# Mutating a nanobody against a ferredoxin family protein

The nanobody covered a patch of loops and short helical stretches on a ferredoxin family protein from a Bacillota bacterium. This surface mixed charged side chains with nonpolar proline, valine and isoleucine.

Target sequence: MGEKALKEDQKTFVGFRSEVPRGGSWTIYPGLCKGCGFCIEVCPVKVIDWSDRLGVYGTPSVEVEAEGCILCHQCERICPDAAIGVESRHREVAAKGQQEGAKDTGKNQP

Starting nanobody: QVQLQESGGGSVQAGGSLRLSCVASGSIYKILAMDWYRQAPGKQRELVAGIIGDTRPEYGDFVKGRFTISRDNAKNTVYLQMDSLKPEDTAVYYCAAIIRDLSGKVRFYWGHGTQVTVSS

Here is the predicted structure of the unmutated complex.
Amino acid sequence: MGEKALKEDQKTFVGFRSEVPRGGSWTIYPGLCKGCGFCIEVCPVKVIDWSDRLGVYGTPSVEVEAEGCILCHQCERICPDAAIGVESRHREVAAKGQQEGAKDTGKNQP
Amino acid sequence: QVQLQESGGGSVQAGGSLRLSCVASGSIYKILAMDWYRQAPGKQRELVAGIIGDTRPEYGDFVKGRFTISRDNAKNTVYLQMDSLKPEDTAVYYCAAIIRDLSGKVRFYWGHGTQVTVSS
């Protein structure tokens, strides 16, 4: 059952992507969202709230105030249904960066 | 209205140090994040350092421990201590912040930028 199976469901369902000015994106898949609200509670900057889009059980799903999103991935990690996808360009680079960090990975950004 | 104002830029020789400051002012309820970015001519803007909330700094890979970000919440100010500067650090450095204003709106703000020039 694992995280891989839940991530595959993200590819099947319609996502609503918000561009985050800090450098990334935040995506909700209401068709996976069971409306538990854990993402709202975990958000350290309190920019996730209930939306008018309905989730799996007809309960409200969630949305983000994208200008305030810090791309911390907490909401993505806590969601038991993998209904939230977070893409962080600068965090993604830092997480995969060289152990020494001497290469010019920043120039290879298409 | 919220404004970000950088200071502390200038010219130094390679190996030198500079300390940048950025003050946020205006209709501020809470500063959610403060960051430093830089952009050299012909290059894309890149993250130098950031403080998310009150707890954890993060740094771009190129920093390699040479720069330190810190924040004084009482003054709505973020600092960037830059040590062991190299010519490739030459760029315009921009302060950025995510701020909840007094009306409750959350927005991303840019400063005006300050030039840092490191000569060989």

All structures and binding changes described here came from a computational model that evaluated predicted complexes, and none was measured. Residues are numbered sequentially along each chain, not by an antibody convention.

In the starting complex, target Arg22 formed a salt bridge with binder Asp35, and its backbone hydrogen-bonded to binder Tyr37. The binder's Ile52, Ile98 and Phe108 also lay against this arginine. Other contacts reached the target's Val45 loop, the stretch from Glu67 to Ile70, and His90 and Arg91. Each mutant was compared with the baseline, the best design up to that point, which was initially the starting nanobody.

## Val106→Phe

The Val106→Phe mutant scored far below the baseline. In the binder's CDR3, valine had rested against target Val47 and Gly68. An aromatic ring may have been too bulky there, but the mutant could not be placed reliably on the target, so its contacts were unknown.

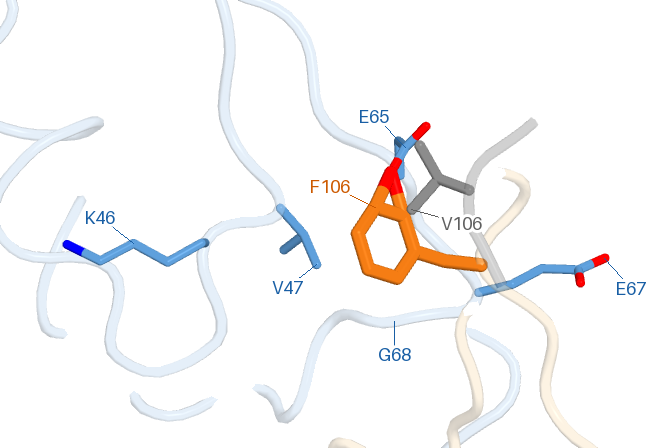
Val106→Phe near target Val47, Glu67 and Gly68, with the old side chain gray, the new one orange and target residues blue. Here and below, any dashes link polar atoms that lie close in one sampled model; only those that persist from model to model count as bonds in the text.

## Val106→Leu

Val106→Leu also ranked far lower, with no dependable model of the complex. Leucine is nonpolar like valine, but it is longer and branches farther from the backbone. Hydrophobicity alone was apparently not enough beside target Val47 and Gly68.

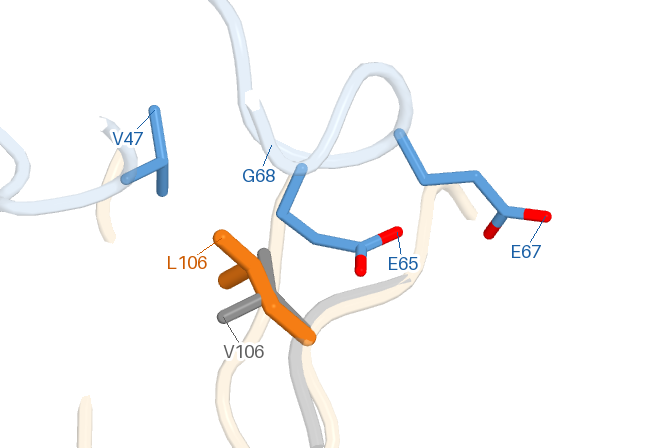
Val106→Leu, overlaid on the earlier pose, near target Val47 and Gly68.

## Asp35→Asn

Asp35→Asn, in CDR1, was predicted to diminish binding greatly. Asparagine is about the size of aspartate but lacks the negative charge that had paired with target Arg22. The mutant's placement was uncertain, yet so large a loss from so small a change suggested that the salt bridge mattered.

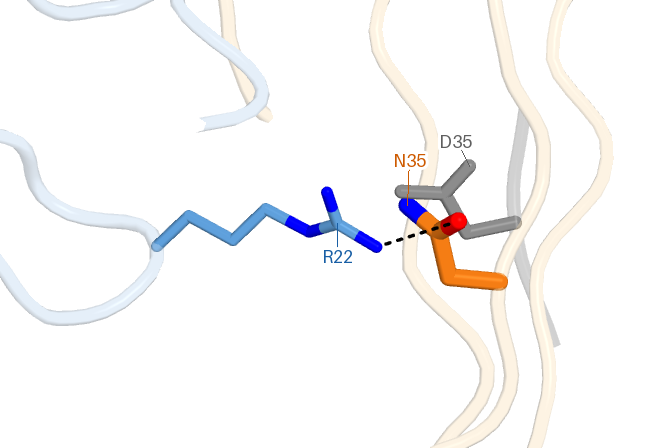
Asp35→Asn beside target Arg22.

## Glu58→Tyr + Val106→Asp

Together, Glu58→Tyr + Val106→Asp scored far below the baseline and gave no trustworthy pose. The first mutation removed the CDR2 charge that had paired with target Arg91, and the second put a charge where valine had met target Val47 and Gly68. Either could have been responsible.

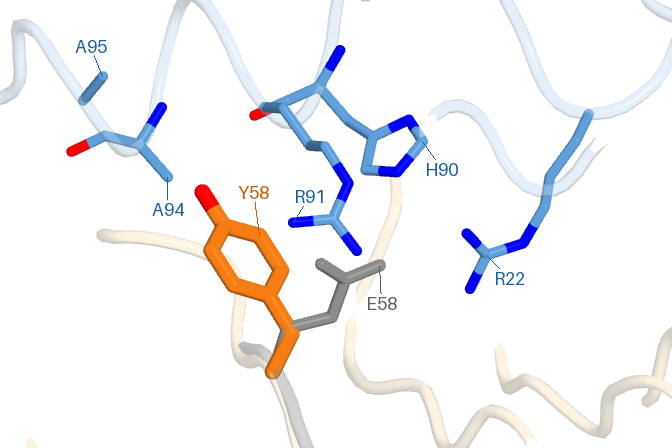
Glu58→Tyr, overlaid on the earlier pose, near target Arg22, His90 and Arg91.

## Ile52→Lys + Arg107→Phe

The mutant carrying Ile52→Lys + Arg107→Phe ranked much lower. CDR2 Ile52 had touched target Arg22 and Ile70, while CDR3 Arg107 had lain against target Glu67. Adding positive charge near an arginine and removing it near a glutamate were both plausible costs, though no reliable complex emerged to show this.

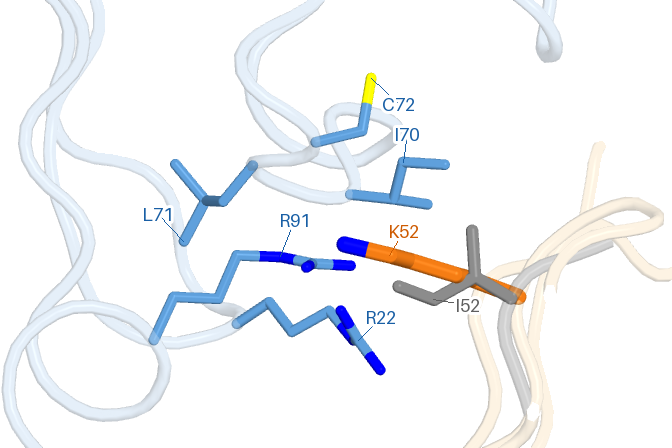
Ile52→Lys, overlaid on the earlier pose, near target Arg22 and Ile70.

## Ala33→His + Tyr59→Ile

Ala33→His + Tyr59→Ile scored above the baseline, and both mutations were carried forward. In CDR1, alanine had only grazed target Arg22 and Ile70. Histidine, whose flat ring carries polar nitrogens, hydrogen-bonded to the arginine and rested on the isoleucine. CDR2 position 59 had no persistent target contact before or after.

The binder shifted, moving its Ile52 off target Arg22 and onto Pro44. Binder Tyr37 and Arg100 lost their hydrogen bonds to the target backbone at Arg22 and Val45, respectively. The histidine contacts offered a plausible reason for the gain, but neither mutation was tested alone.

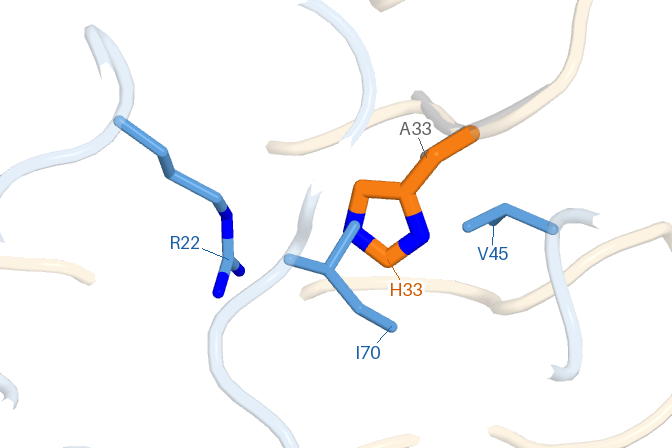
Ala33→His near target Arg22, Val45 and Ile70, with the old binder overlaid on the new pose.

## Ile52→Leu

Ile52→Leu was predicted to boost binding, and this mutant became the baseline. Isoleucine had contacted target Pro44 and Ile70, whereas leucine kept only Pro44 as the binder moved. The contacts alone did not explain the gain, though relocating the side-chain branch may have eased the fit. In this baseline, binder Glu58 paired with target Arg22.

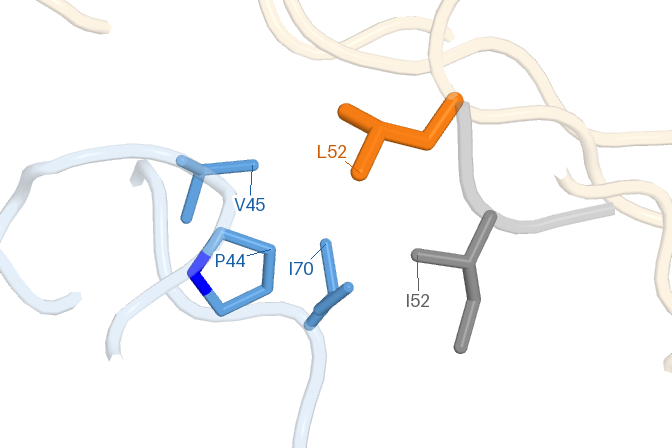
Ile52→Leu beside target Pro44, Val45 and Ile70.

## Arg107→Tyr + Phe108→Ile

With Arg107→Tyr + Phe108→Ile in CDR3, the design ranked far lower. Position 107 only brushed target Glu67 with either side chain. Binder Phe108 had covered target Pro21 and Arg22 and made a backbone hydrogen bond to Glu67, but isoleucine retained just the Arg22 contact. The binder shifted and lost its Glu58 salt bridge, so the cost may have spread beyond the mutated loop.

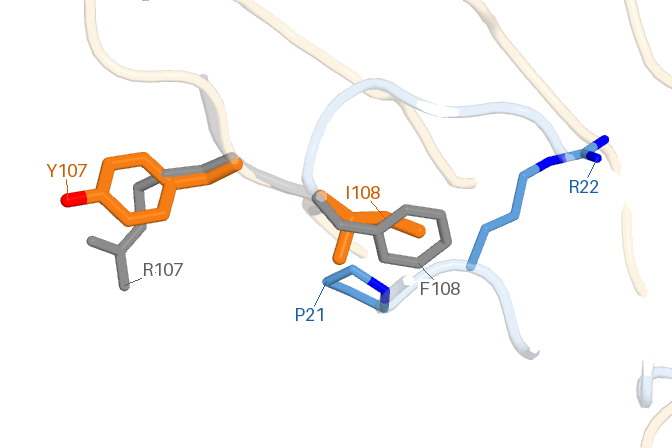
Arg107→Tyr + Phe108→Ile with target Pro21 and Arg22, the old binder overlaid on the new pose.

## Ile98→Val + Arg100→His

Ile98→Val + Arg100→His, also in CDR3, scored far below the baseline. The shorter valine still reached target Gly68, while histidine lost arginine's faint contact with target Lys46. As the pose changed, binder Arg107 gained a salt bridge to target Glu67. That apparently failed to offset losing the binder's Glu58 salt bridge and Phe108 backbone hydrogen bond.

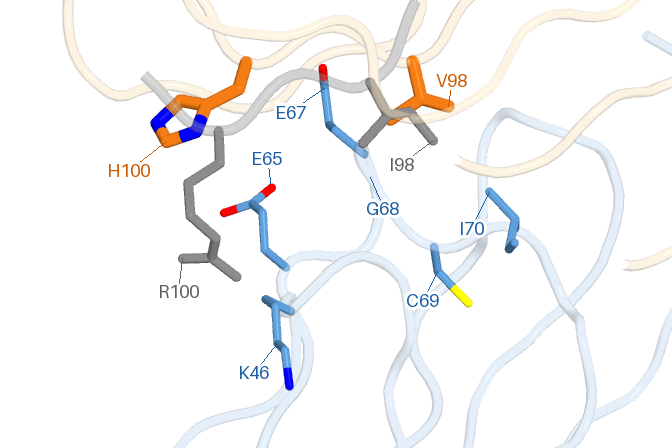
Ile98→Val + Arg100→His near target Lys46, Glu67, Gly68 and Ile70.

## Phe108→Leu

Phe108→Leu ranked lower than the baseline. Leucine preserved the contact with target Pro21 and the backbone hydrogen bond to Glu67, but no longer reached Arg22, which also lost its salt bridge to binder Glu58. In the shifted pose, binder Lys64 met target Glu100 and binder Val106 met target Glu67. These additions seemed a poor exchange for a broad ring against the arginine.

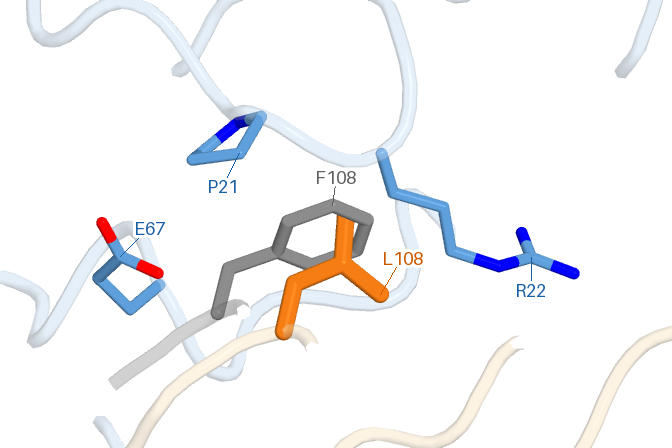
Phe108→Leu beside target Pro21, Arg22 and Glu67.

## Glu58→Ser + Arg100→Thr

Glu58→Ser + Arg100→Thr was predicted to diminish binding sharply. Short, neutral serine gave up the salt bridge to target Arg22 and merely skimmed target Gln98. Threonine lost the light touch on target Lys46, and the binder moved. The missing charge pair was a likely cost, although its effect was not isolated.

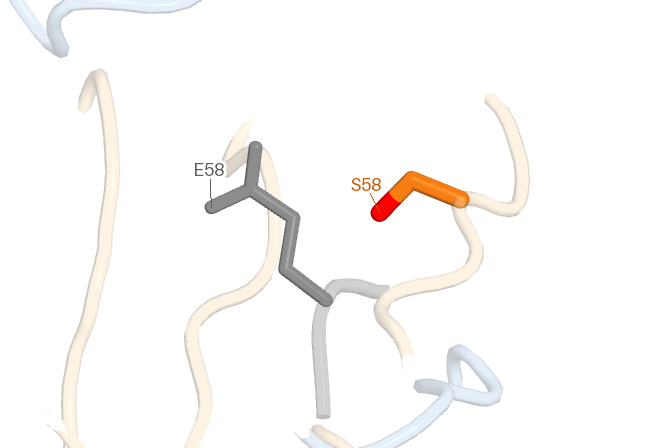
Glu58→Ser, with the old binder overlaid on the new pose and no target residue close enough to draw.

## Leu32→Arg + Asp35→Ser

The CDR1 pair Leu32→Arg + Asp35→Ser scored far below the baseline and could not be positioned with confidence. It put a charge where leucine had met target Val45 and removed an acidic partner of target Arg22. The result agreed with Asp35→Asn, but either mutation could have contributed.

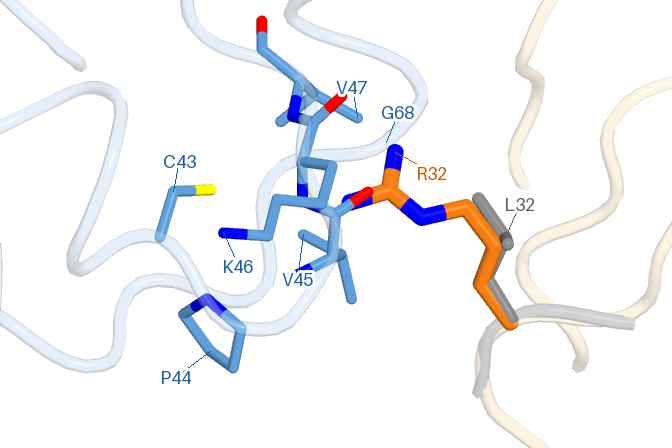
Leu32→Arg, overlaid on the earlier pose, near target Pro44, Val45 and Lys46.

## Leu32→Tyr

Leu32→Tyr ranked far lower. Tyrosine still lay against target Val45, and a shift in pose even brought binder Ile98 onto target Ile70. These contacts did not account for the loss. Perhaps the larger, more polar side chain seated the binder less well.

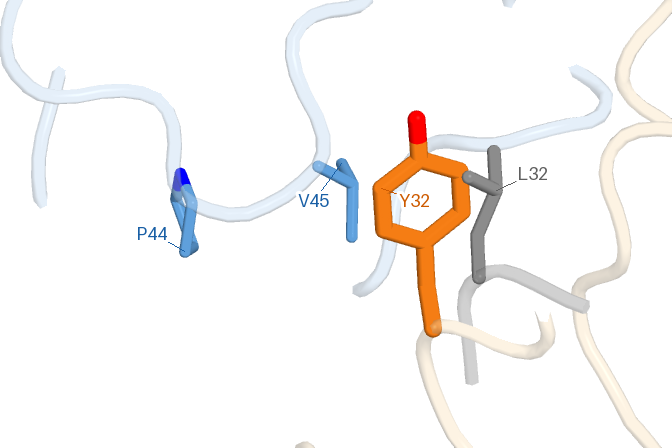
Leu32→Tyr beside target Pro44 and Val45.

## Leu52→Met + Phe108→Tyr

Leu52→Met + Phe108→Tyr scored below the baseline. Methionine stayed on target Pro44, and tyrosine reproduced phenylalanine's contacts with target Pro21, Arg22 and Glu67. The unchanged contacts gave no explanation, leaving methionine's flexibility and tyrosine's added hydroxyl as possibilities.

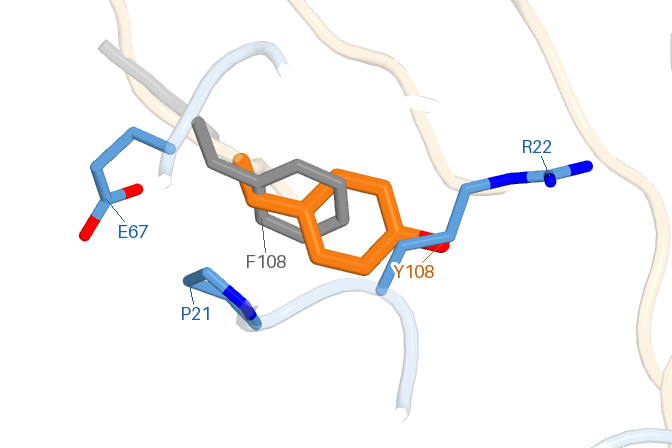
Phe108→Tyr beside target Pro21, Arg22 and Glu67.

## Arg56→Gln + Phe108→Tyr

Combining Arg56→Gln + Phe108→Tyr was predicted to diminish binding greatly. In CDR2, Arg56 had lightly touched target Pro44 and Gln74, whereas the shorter, neutral glutamine made no lasting contact. Tyrosine again kept phenylalanine's partners, although the binder shifted.

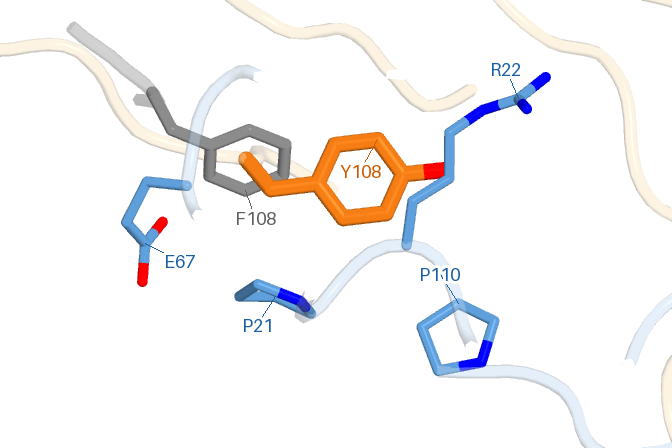
Phe108→Tyr with target Pro21, Arg22, Glu67 and Pro110.

## Leu52→Lys + Phe108→Gly

The Leu52→Lys + Phe108→Gly mutant ranked far lower, and its placement was unresolved. Lysine brought charge to a nonpolar contact with target Pro44, while glycine removed the ring that had covered target Pro21 and Arg22. Both could have weakened the packing.

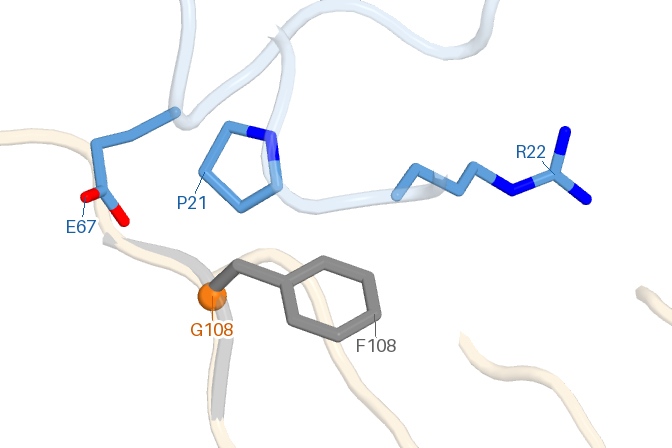
Phe108→Gly, overlaid on the earlier pose, near target Pro21, Arg22 and Glu67.

## Phe108→Tyr

Alone, Phe108→Tyr scored below the baseline. Its contacts with target Pro21, Arg22 and Glu67 persisted, and binder Val106 gained one with that glutamate, so no lost contact explained the drop. The hydroxyl may have been costly to accommodate. By comparison with the paired mutants, Leu52→Met appeared to have added little harm, while Arg56→Gln appeared to have deepened the loss.

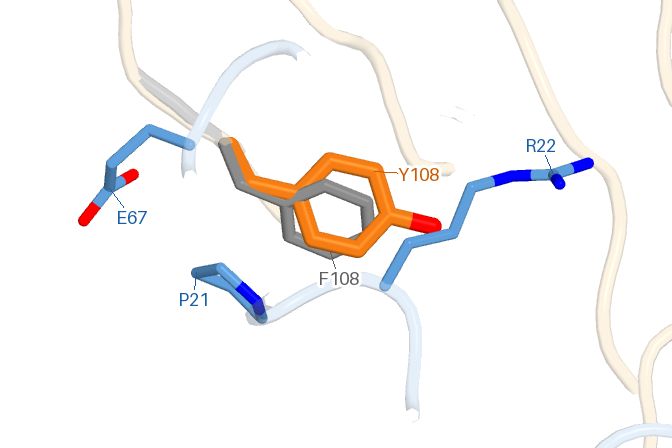
Phe108→Tyr near target Pro21, Arg22 and Glu67, with the old binder overlaid on the new pose.

## Arg56→Ile + Phe108→Trp

Arg56→Ile + Phe108→Trp ranked far lower than the baseline. Isoleucine lost the glancing contacts with target Pro44 and Gln74. Tryptophan left target Pro21 and Arg22, instead hydrogen-bonding to the Glu67 backbone and resting on Gly68. The binder adopted a different pose, possibly to fit the larger ring, though either mutation could have driven this.

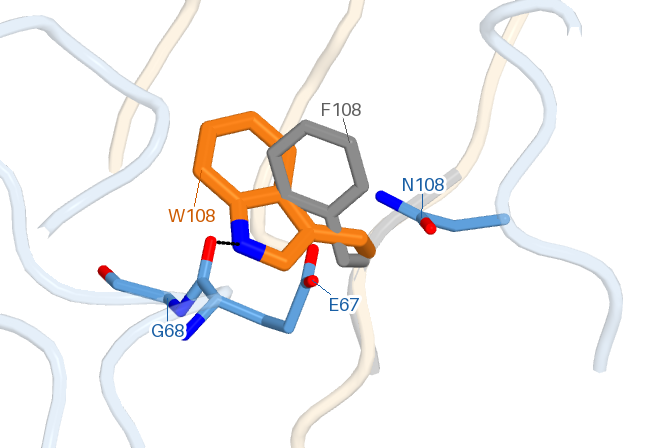
Phe108→Trp near target Glu67, Gly68 and Asn108, with the old binder overlaid on the new pose.

## The resulting design and what the target favored

The best design carried Ala33→His + Ile52→Leu + Tyr59→Ile. It ranked far higher than the starting nanobody, and its interface was predicted with moderate confidence.

Final nanobody: QVQLQESGGGSVQAGGSLRLSCVASGSIYKILHMDWYRQAPGKQRELVAGILGDTRPEIGDFVKGRFTISRDNAKNTVYLQMDSLKPEDTAVYYCAAIIRDLSGKVRFYWGHGTQVTVSS

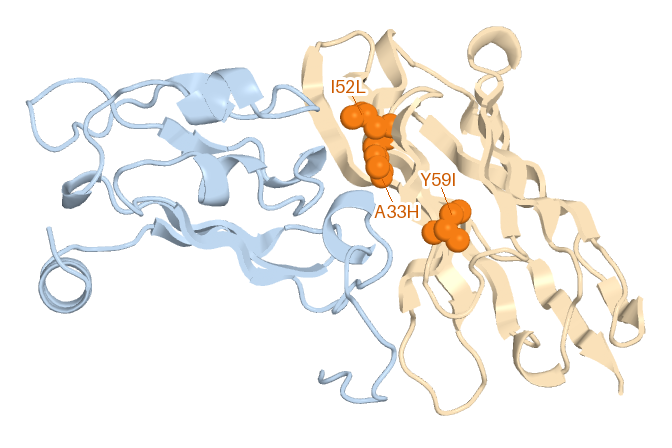
The whole final complex, with the target pale blue, the binder pale orange and side chains that differ from the start as orange spheres.

The predictions favored a binder that surrounded target Arg22, with acidic side chains at binder positions 35 and 58, a hydrogen-bonding histidine at 33 and phenylalanine at 108. Single mutations supported Asp35 and Phe108, whereas His33 and Glu58 were tested only in pairs. Phe108 also linked target Pro21 and Glu67, and every mutant that replaced it ranked lower, whether the substitute was smaller or aromatic.

Around this center, the predictions favored modestly sized aliphatic side chains: binder Leu32 on target Val45, binder Leu52 on target Pro44 and, less certainly, binder Ile98 on target Gly68. Valine was preferred at binder position 106 in the starting design. The framework added contacts that were never tested, from Tyr37 and Leu47 to target His90 and from Lys64 to target Gln99.

The binder changes to avoid, by these predictions, were neutralizing Asp35, enlarging Leu32 or Val106, and replacing Phe108. Paired mutations also argued against removing Glu58 or Arg56 and against placing charges at the nonpolar positions 32, 52 and 106.